Researcher: The target is a DUF3240 domain-containing protein from Methylophilaceae: MECLLTIFAPPALEEALVDWLLEEERIHGFSTAEIFGHGERESGMTLLEQVAGRQRRVQFLVQTDAAMAADMIRHLREHYAGAGLHYLLTPVIEGGRI

The starting nanobody, numbered sequentially along its chain, is: EVQLLESGGGLVQPGGSLRLSCAASGFTFSDYFMYWVRQAPGKGPEWVSTIAPKRGRTYYADSVKGRFTISRDNSKNTLYLQMNSLRAEDTAVYYCAKGGSRQSGGKFTYRGQGTLVTVSS

Predicted structure:
């Protein structure tokens, strides 16, 4: 089953995750985007983050199969615990090239 | 069989230094991301540092950046963590871990038994 794994990462982890994904032969490609998270709690935020009311994140979009996605999620949980990563896993109804 | 053996932990005063080692065997060491993860008593695991394959770029948690240095010696299959300016908050069991999705049984992360670092005055 084709899935879309979306990862939201702190900017400090961008290069590590890019390098990790580039070395994974089972992944055919991925996309990144800079985004701003809203609605996060202000406790634990820096003064600058509290003033801005949002946090800069890097979004990764990885289309892969369900087994590979599960392996990737397990990898993130085991190696990047506490690093501020968030993910969504969604099914892909259809994908293709035009 | 993948084996990882951490060593070099101990008791140190705040501001002190320690160097951790992780001896690796059972895989082509230079081909894999390697990680340090720590777990303080009564807390969940916390990522510390990552080194990419080969000569490998390095990455650090904000809590340790500037104080810790990850390195690898691919000819000796050994991962290192140089820890300087140690603080009480660095007290934890430190584990080295191998990256990649292939593992025994296809479901397990490979990590060593850990080495205890205690930072106390």
């Amino acid at each position: 089953m084709e899935c879309l794994l979306t990862i939201f990462a702190p900017p400090a982890l961008e290069e590590a995750l890019v390098d990790w994904l580039l070395e994974e032969e089972r992944i055919h490609g991925f996309s990144t985007a800079e985004i701003f998270g809203h609605g996060e709690r202000e406790s634990g935020m820096t003064l600058l983050e509290q003033v801005a009311g949002r946090q800069r994140r890097v979004q990764f979009l990885v289309q892969t199969d369900a087994a590979m996605a599960a392996d990737m999620i397990r990898h993130l949980r085991e190696h990047y615990a506490g690093a501020g990563l968030h993910y969504l896993l969604t099914p892909v109804i259809e994908g293709g090239r035009i | 069989e993948v084996q990882l053996l951490e060593s070099g932990g101990g008791l140190v005063q705040p501001g002190g230094s320690l160097r951790l080692s992780c001896a690796a065997s059972g895989f082509t060491f230079s081909d894999y991301f390697m990680y340090w993860v720590r777990q303080a008593p009564g807390k969940g695991p916390e990522w510390v540092s990552t080194i990419a394959p080969k000569r490998g770029r390095t990455y650090y948690a904000d809590s340790v950046k500037g104080r810790f240095t990850i390195s690898r010696d691919n000819s000796k299959n050994t991962l290192y963590l140089q820890m300087n300016s140690l603080r009480a908050e660095d007290t934890a069991v430190y584990y080295c871990a191998k990256g990649g999705s292939r593992q025994s049984g296809g479901k397990f992360t490979y990590r060593g038994q850990g080495t205890l670092v205690t930072v106390s005055s």

Modeller: All structures and binding outcomes here are computed predictions, not measurements.

Researcher: Does changing the binder's Tyr59 to Leu and Gly106 to Ser enhance binding?

Modeller: No, it greatly reduces predicted binding. Tyr59, in CDR2, rests against the target's helical Glu15 and Ala16 and hydrogen bonds to its Asp19, a bond leucine's side chain cannot make. Gly106, in CDR3, only grazes the target. The variant has no reliable pose, and the two effects cannot be separated here.

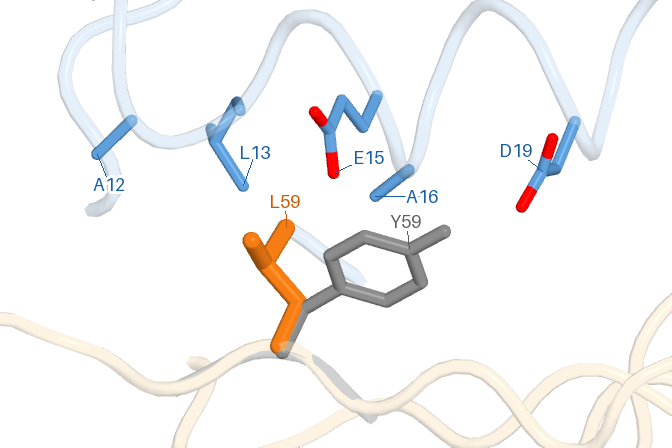
Tyr59 to Leu, overlaid on the incumbent's pose, with the old side chain gray, the new one orange, and target residues including Glu15, Ala16 and Asp19 blue. Throughout, dashed lines are the polar contacts of just the one model drawn; the text counts only contacts that most of the models share.

Researcher: Does Tyr59 to His qualify as an improvement?

Modeller: It doesn't; predicted binding goes down. Histidine is aromatic and polar but shorter, so it may not reach target Asp19 as tyrosine does. Its own contacts are uncertain.

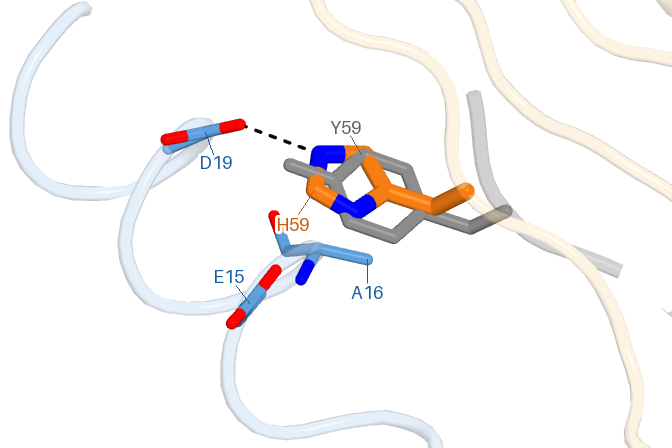
Tyr59 to His, beside target Glu15, Ala16 and Asp19.

Researcher: Do Gly99 to Ala and Lys107 to Arg do anything to binding?

Modeller: Yes, they weaken it sharply in the model. In the incumbent's CDR3, Gly99 brushes target His75 and His79, and Lys107 brushes target Arg74. Arginine keeps the charge, while alanine might crowd the loop, but there is no dependable pose to check this against.

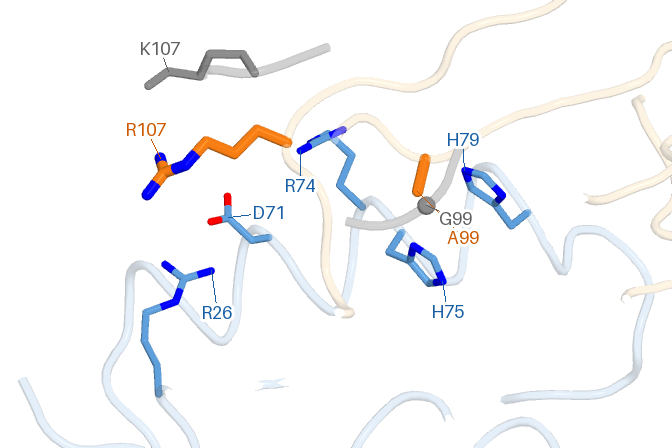
Gly99 to Ala and Lys107 to Arg, with target Arg74, His75 and His79.

Researcher: What happens with Ser101 to Arg?

Modeller: Predicted binding decreases. This CDR3 serine lightly touches target Glu24 and Arg26. The new arginine cannot be placed reliably; its bulk, or its charge near target Arg26, may be unwelcome.

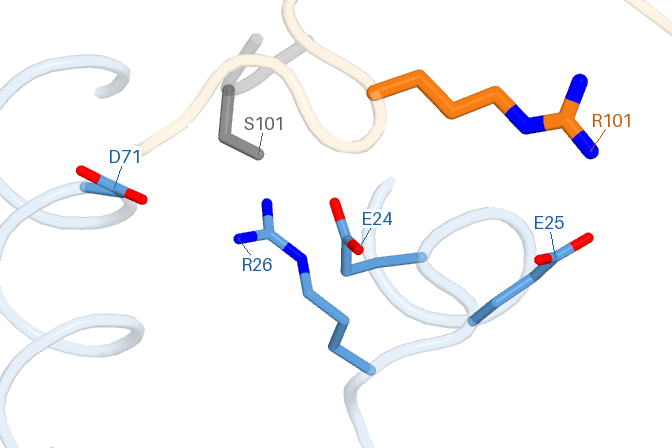
Ser101 to Arg, overlaid on the incumbent's pose near target Glu24 and Arg26.

Researcher: Does Gly99 to Leu with Lys107 to Tyr enhance binding?

Modeller: No, modelled binding falls steeply. Two marginal CDR3 contacts give way to bulky side chains, and no convincing pose emerges. Crowding at binder position 99 is again plausible, though either change could be responsible.

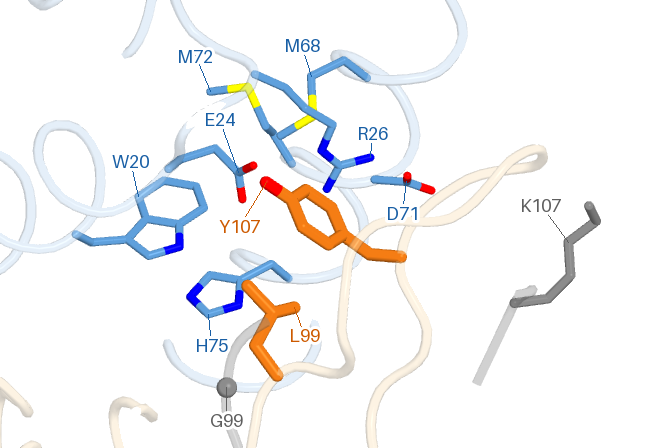
Gly99 to Leu and Lys107 to Tyr, overlaid on the incumbent's pose near target Trp20, Glu24, Asp71 and His75.

Researcher: Does Tyr59 to Leu alone count as a gain?

Modeller: It doesn't; predicted binding goes far down, with no settled pose. This change is therefore damaging without Gly106 to Ser, probably because it removes both the ring against the target helix and the hydroxyl bonded to target Asp19.

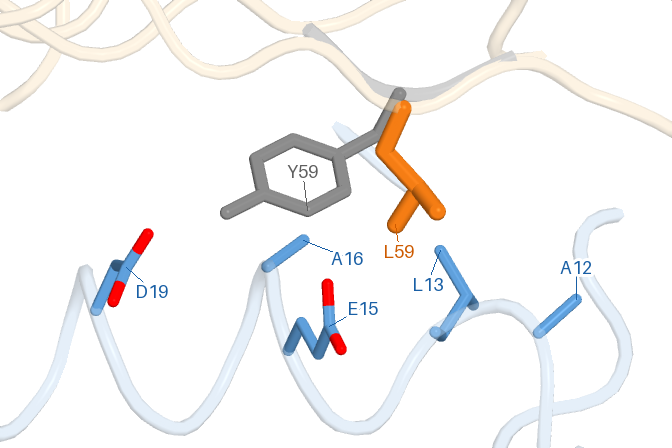
Tyr59 to Leu, overlaid on the incumbent's pose beside target Glu15, Ala16 and Asp19.

Researcher: Do Phe33 to Tyr and Ser101 to Tyr affect binding at all?

Modeller: Yes, they are predicted to weaken it greatly. Phe33, in CDR1, lies against target Asp19, Trp20 and Glu23, whereas Ser101 hardly engages. That makes Phe33 the likelier source of the loss, though the new contacts are unresolved.

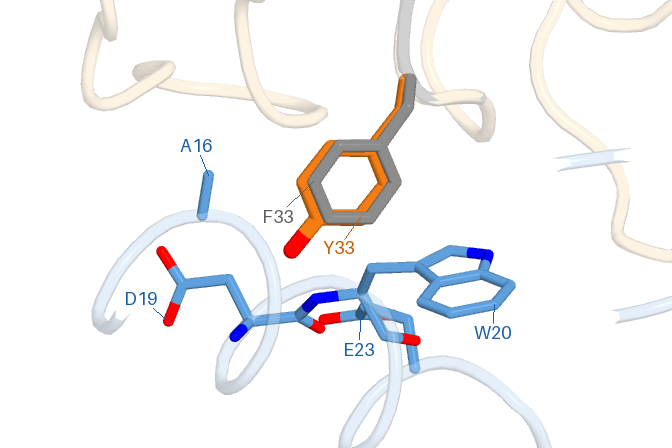
Phe33 to Tyr, overlaid on the incumbent's pose beside target Asp19, Trp20 and Glu23.

Researcher: What happens with only Phe33 to Tyr?

Modeller: Computed binding drops sharply, again without a trustworthy pose. The only addition is a hydroxyl at the ring's tip, which may clash with the target helix or become buried without a partner.

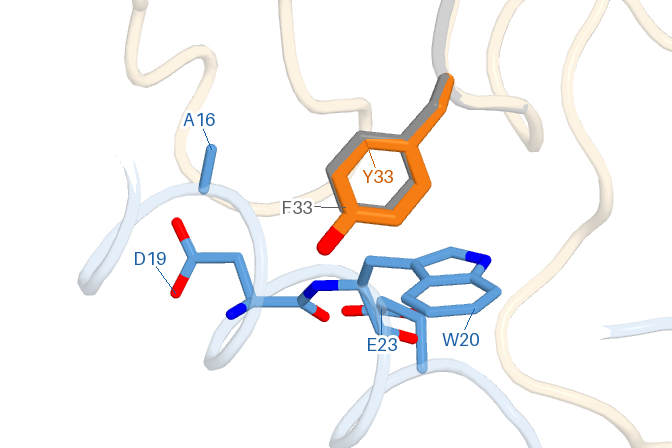
Phe33 to Tyr, overlaid on the incumbent's pose with target Ala16, Asp19, Trp20 and Glu23.

Researcher: Does Gly99 to His enhance binding?

Modeller: No, it greatly reduces predicted binding and leaves the pose uncertain. This isolates binder position 99. Glycine's faint contact with target His75 and His79 may mean there is little room for a side chain, or the loop may need glycine's backbone freedom.

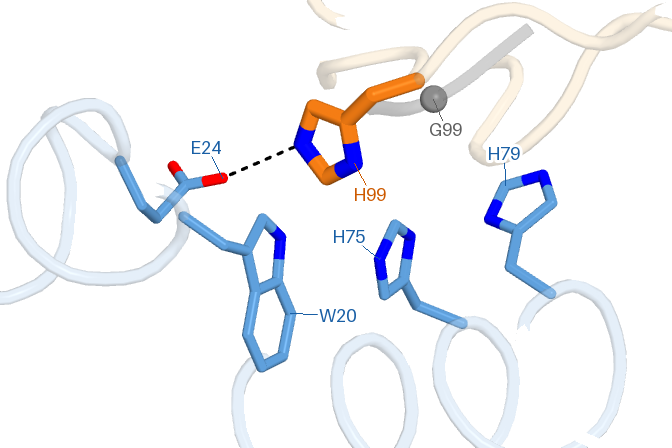
Gly99 to His, among target Trp20, Glu24, His75 and His79.

Researcher: If only improvements count, does Phe33 to Arg qualify?

Modeller: It doesn't; expected binding goes far down. Target Asp19 and Glu23 might seem to invite a positive charge, but no reliable arrangement appears. Losing the nonpolar ring against target Trp20 probably costs more than charge can repay.

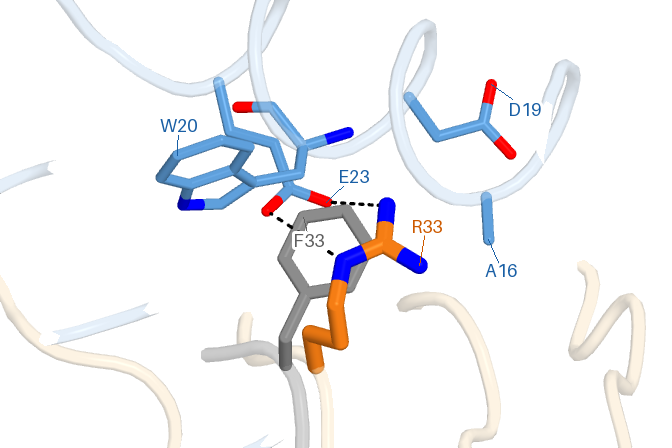
Phe33 to Arg, beside target Asp19, Trp20 and Glu23.

Researcher: Do Ser101 to Thr and Thr109 to Pro do anything?

Modeller: Not really, the pair is predicted to be neutral. Unlike serine, Thr101 hydrogen bonds to target Arg26 and touches target Asp71. Further along CDR3, Pro109 still meets target Glu78 but loses threonine's hydrogen bond to it and the contact with target His79. Gains and losses may cancel.

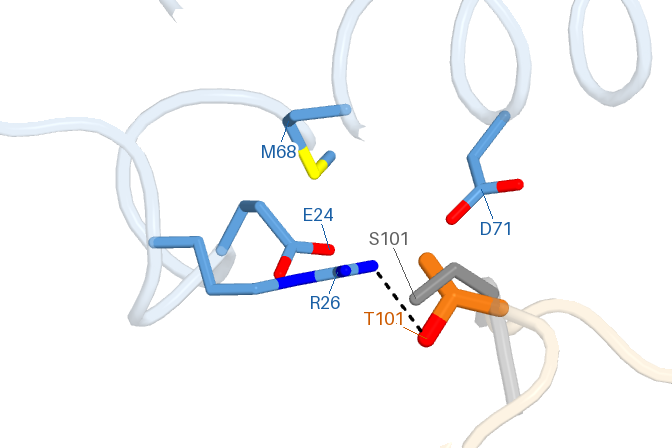
Ser101 to Thr, with target Glu24, Arg26 and Asp71.

Researcher: Suppose I combine Phe33 to Trp with Lys107 to Tyr. What happens?

Modeller: Predicted binding decreases, so the starting design is still the incumbent. Trp33 keeps phenylalanine's contacts, reaches target Ala16 and hydrogen bonds to target Glu23. Tyr107 lies against the target's Trp20, Met68, Asp71 and His75 and bonds to its Glu24. However, binder Thr50 loses its hydrogen bond to target Tyr80. The larger rings may gain local contacts at the expense of the overall fit.

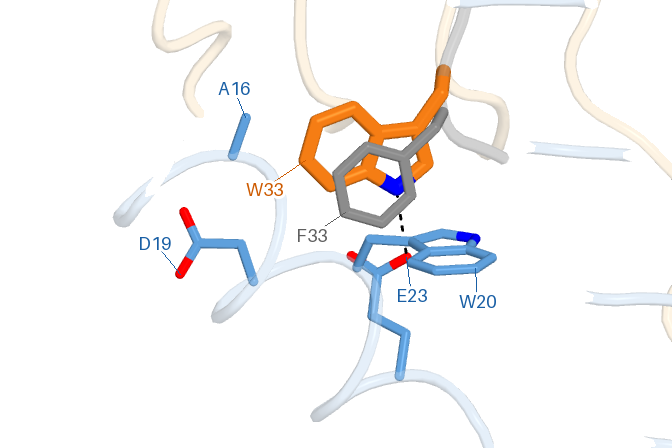
Phe33 to Trp, beside target Ala16, Asp19, Trp20 and Glu23.

Researcher: Does Ala52 to Ser with Ala97 to Asn enhance binding?

Modeller: Yes, it enhances predicted binding, and this variant becomes the incumbent. In CDR3, Ala97 only grazes target His79, whereas Asn97 rests against it and hydrogen bonds both to it and to the backbone of target Glu78. In CDR2, Ser52 skims target Asp19 just as alanine does. The contacts point toward the new amide, but neither change is tested alone.

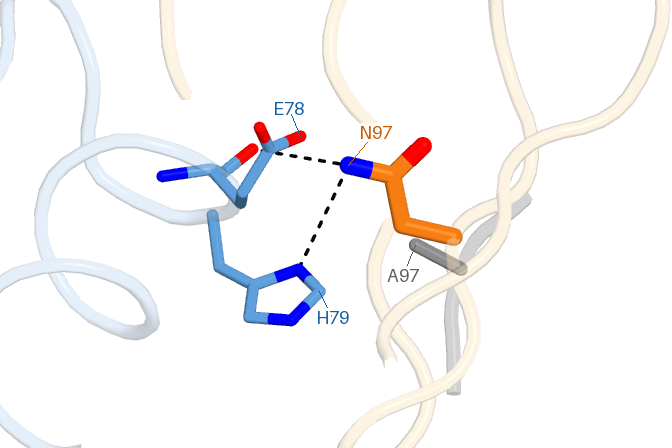
Ala97 to Asn, beside target Glu78 and His79.

Researcher: Does Asn97 to Arg qualify as an improvement on that?

Modeller: It doesn't; modelled binding goes far down. Arg97 keeps the bond to the backbone of target Glu78, and both it and binder Arg111 form salt bridges with that glutamate. Yet the hydrogen bond to target His79 disappears. A compact partner for that histidine seems to matter more than added charge pairing.

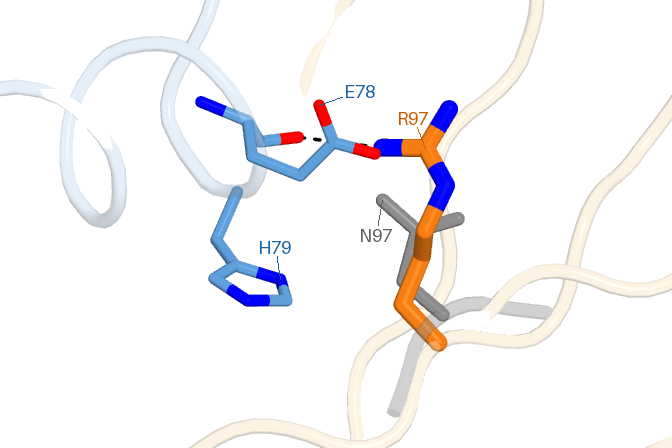
Asn97 to Arg, beside target Glu78 and His79.

Researcher: Do Phe33 to Val and Asn97 to Ala make any difference?

Modeller: Yes, they severely weaken predicted binding, leaving no credible pose. Valine probably covers less of target Trp20 than the ring does, and alanine cannot make asparagine's bonds to target Glu78 and His79. Their shares of the loss are unknown.

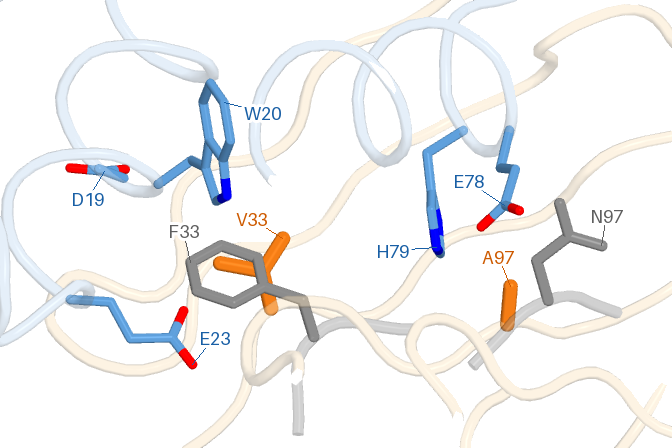
Phe33 to Val and Asn97 to Ala, with target Trp20, Glu78 and His79.

Researcher: What happens if I introduce Phe108 to Asn?

Modeller: Predicted binding increases, and the change joins Ser52 and Asn97 in the incumbent. Neither residue at this CDR3 position touches the target steadily, and binder Thr109 stops packing against target Glu78, so the contacts do not explain the gain.

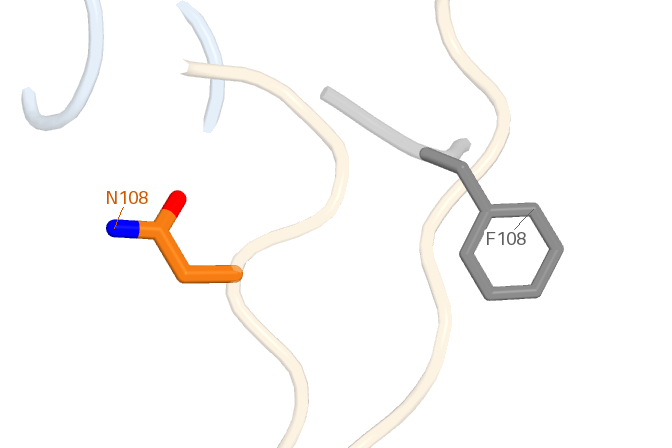
Phe108 to Asn, with the earlier binder overlaid on the new pose and no target residue close enough to draw.

Researcher: Does Tyr59 to Phe with Tyr110 to Asn enhance binding?

Modeller: No, it greatly reduces computed binding, and the pose is unresolved. Phe59 lacks the hydroxyl that bonds to target Asp19, while Asn110 lacks the CDR3 ring that lies against target Glu78 and His79. Either loss could matter.

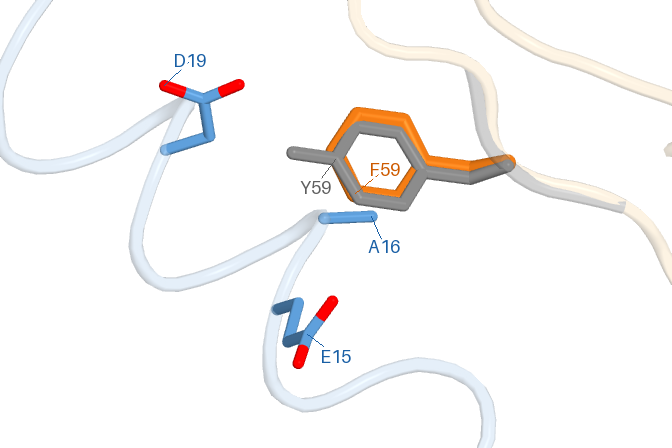
Tyr59 to Phe, overlaid on the incumbent's pose beside target Glu15, Ala16 and Asp19.

Researcher: Does Asn97 to Asp count as a gain?

Modeller: It doesn't; predicted binding is about flat, and the incumbent keeps Asn97. Aspartate retains the packing and hydrogen bond with target His79. It loses the bond to the backbone of target Glu78, which binder Arg111 now supplies. This fits a preference for a short polar side chain here.

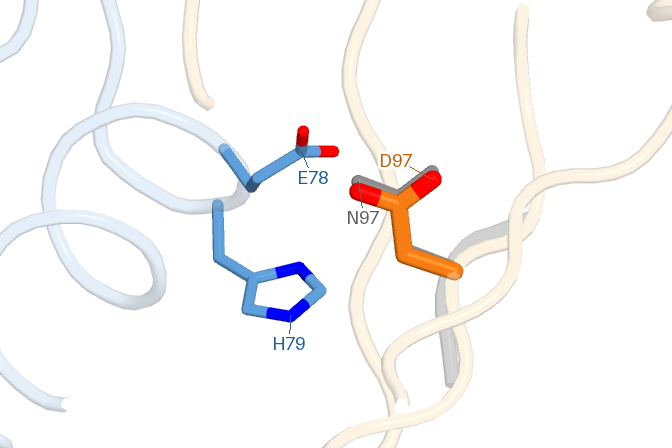
Asn97 to Asp, beside target Glu78 and His79.

Researcher: Which design ranks best overall?

Modeller: The one carrying Ala52 to Ser, Ala97 to Asn and Phe108 to Asn. Its predicted binding is far better than the starting design's, with moderate confidence in the interface. Its sequence is: EVQLLESGGGLVQPGGSLRLSCAASGFTFSDYFMYWVRQAPGKGPEWVSTISPKRGRTYYADSVKGRFTISRDNSKNTLYLQMNSLRAEDTAVYYCNKGGSRQSGGKNTYRGQGTLVTVSS

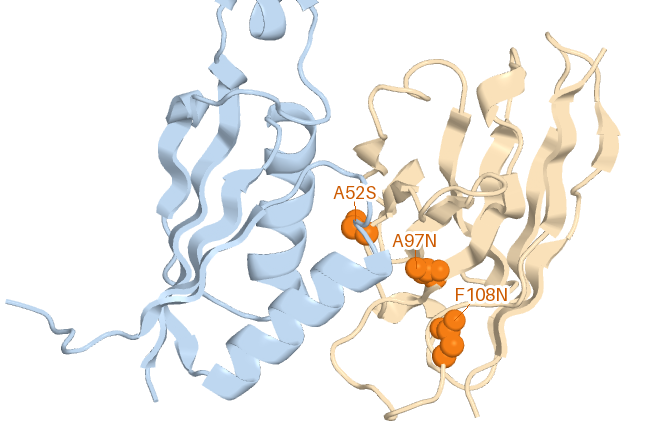
The whole final complex, with the target pale blue, the binder pale orange and side chains that differ from the start as orange spheres.

Researcher: What does this target want from a binder?

Modeller: Along the target helix from Glu15 to Glu24, the predictions favor aromatic packing with well-placed polar groups. Binder Phe33 supplies a plain ring against target Trp20, and binder Tyr59 a ring whose hydroxyl reaches target Asp19. Binder Arg57 pairs with target Asp19 and Glu23, and the backbone of binder Gly100 bonds to target Glu24.

At target His79, they favor a short hydrogen-bonding residue, Asn or Asp, at binder position 97. The binder's Tyr35, Val37, Pro45, Trp47, Thr50, Lys98 and Tyr110 also engage this region, though none is tested alone. In CDR3, they prefer Gly at 99 and, for unclear reasons, Asn over Phe at 108.

They disfavor Tyr or Arg at binder position 33, Leu or His at 59, Arg at 97 or 101, and added bulk at 99. Extra contacts, even salt bridges, can accompany weaker predicted binding when existing hydrogen bonds are lost.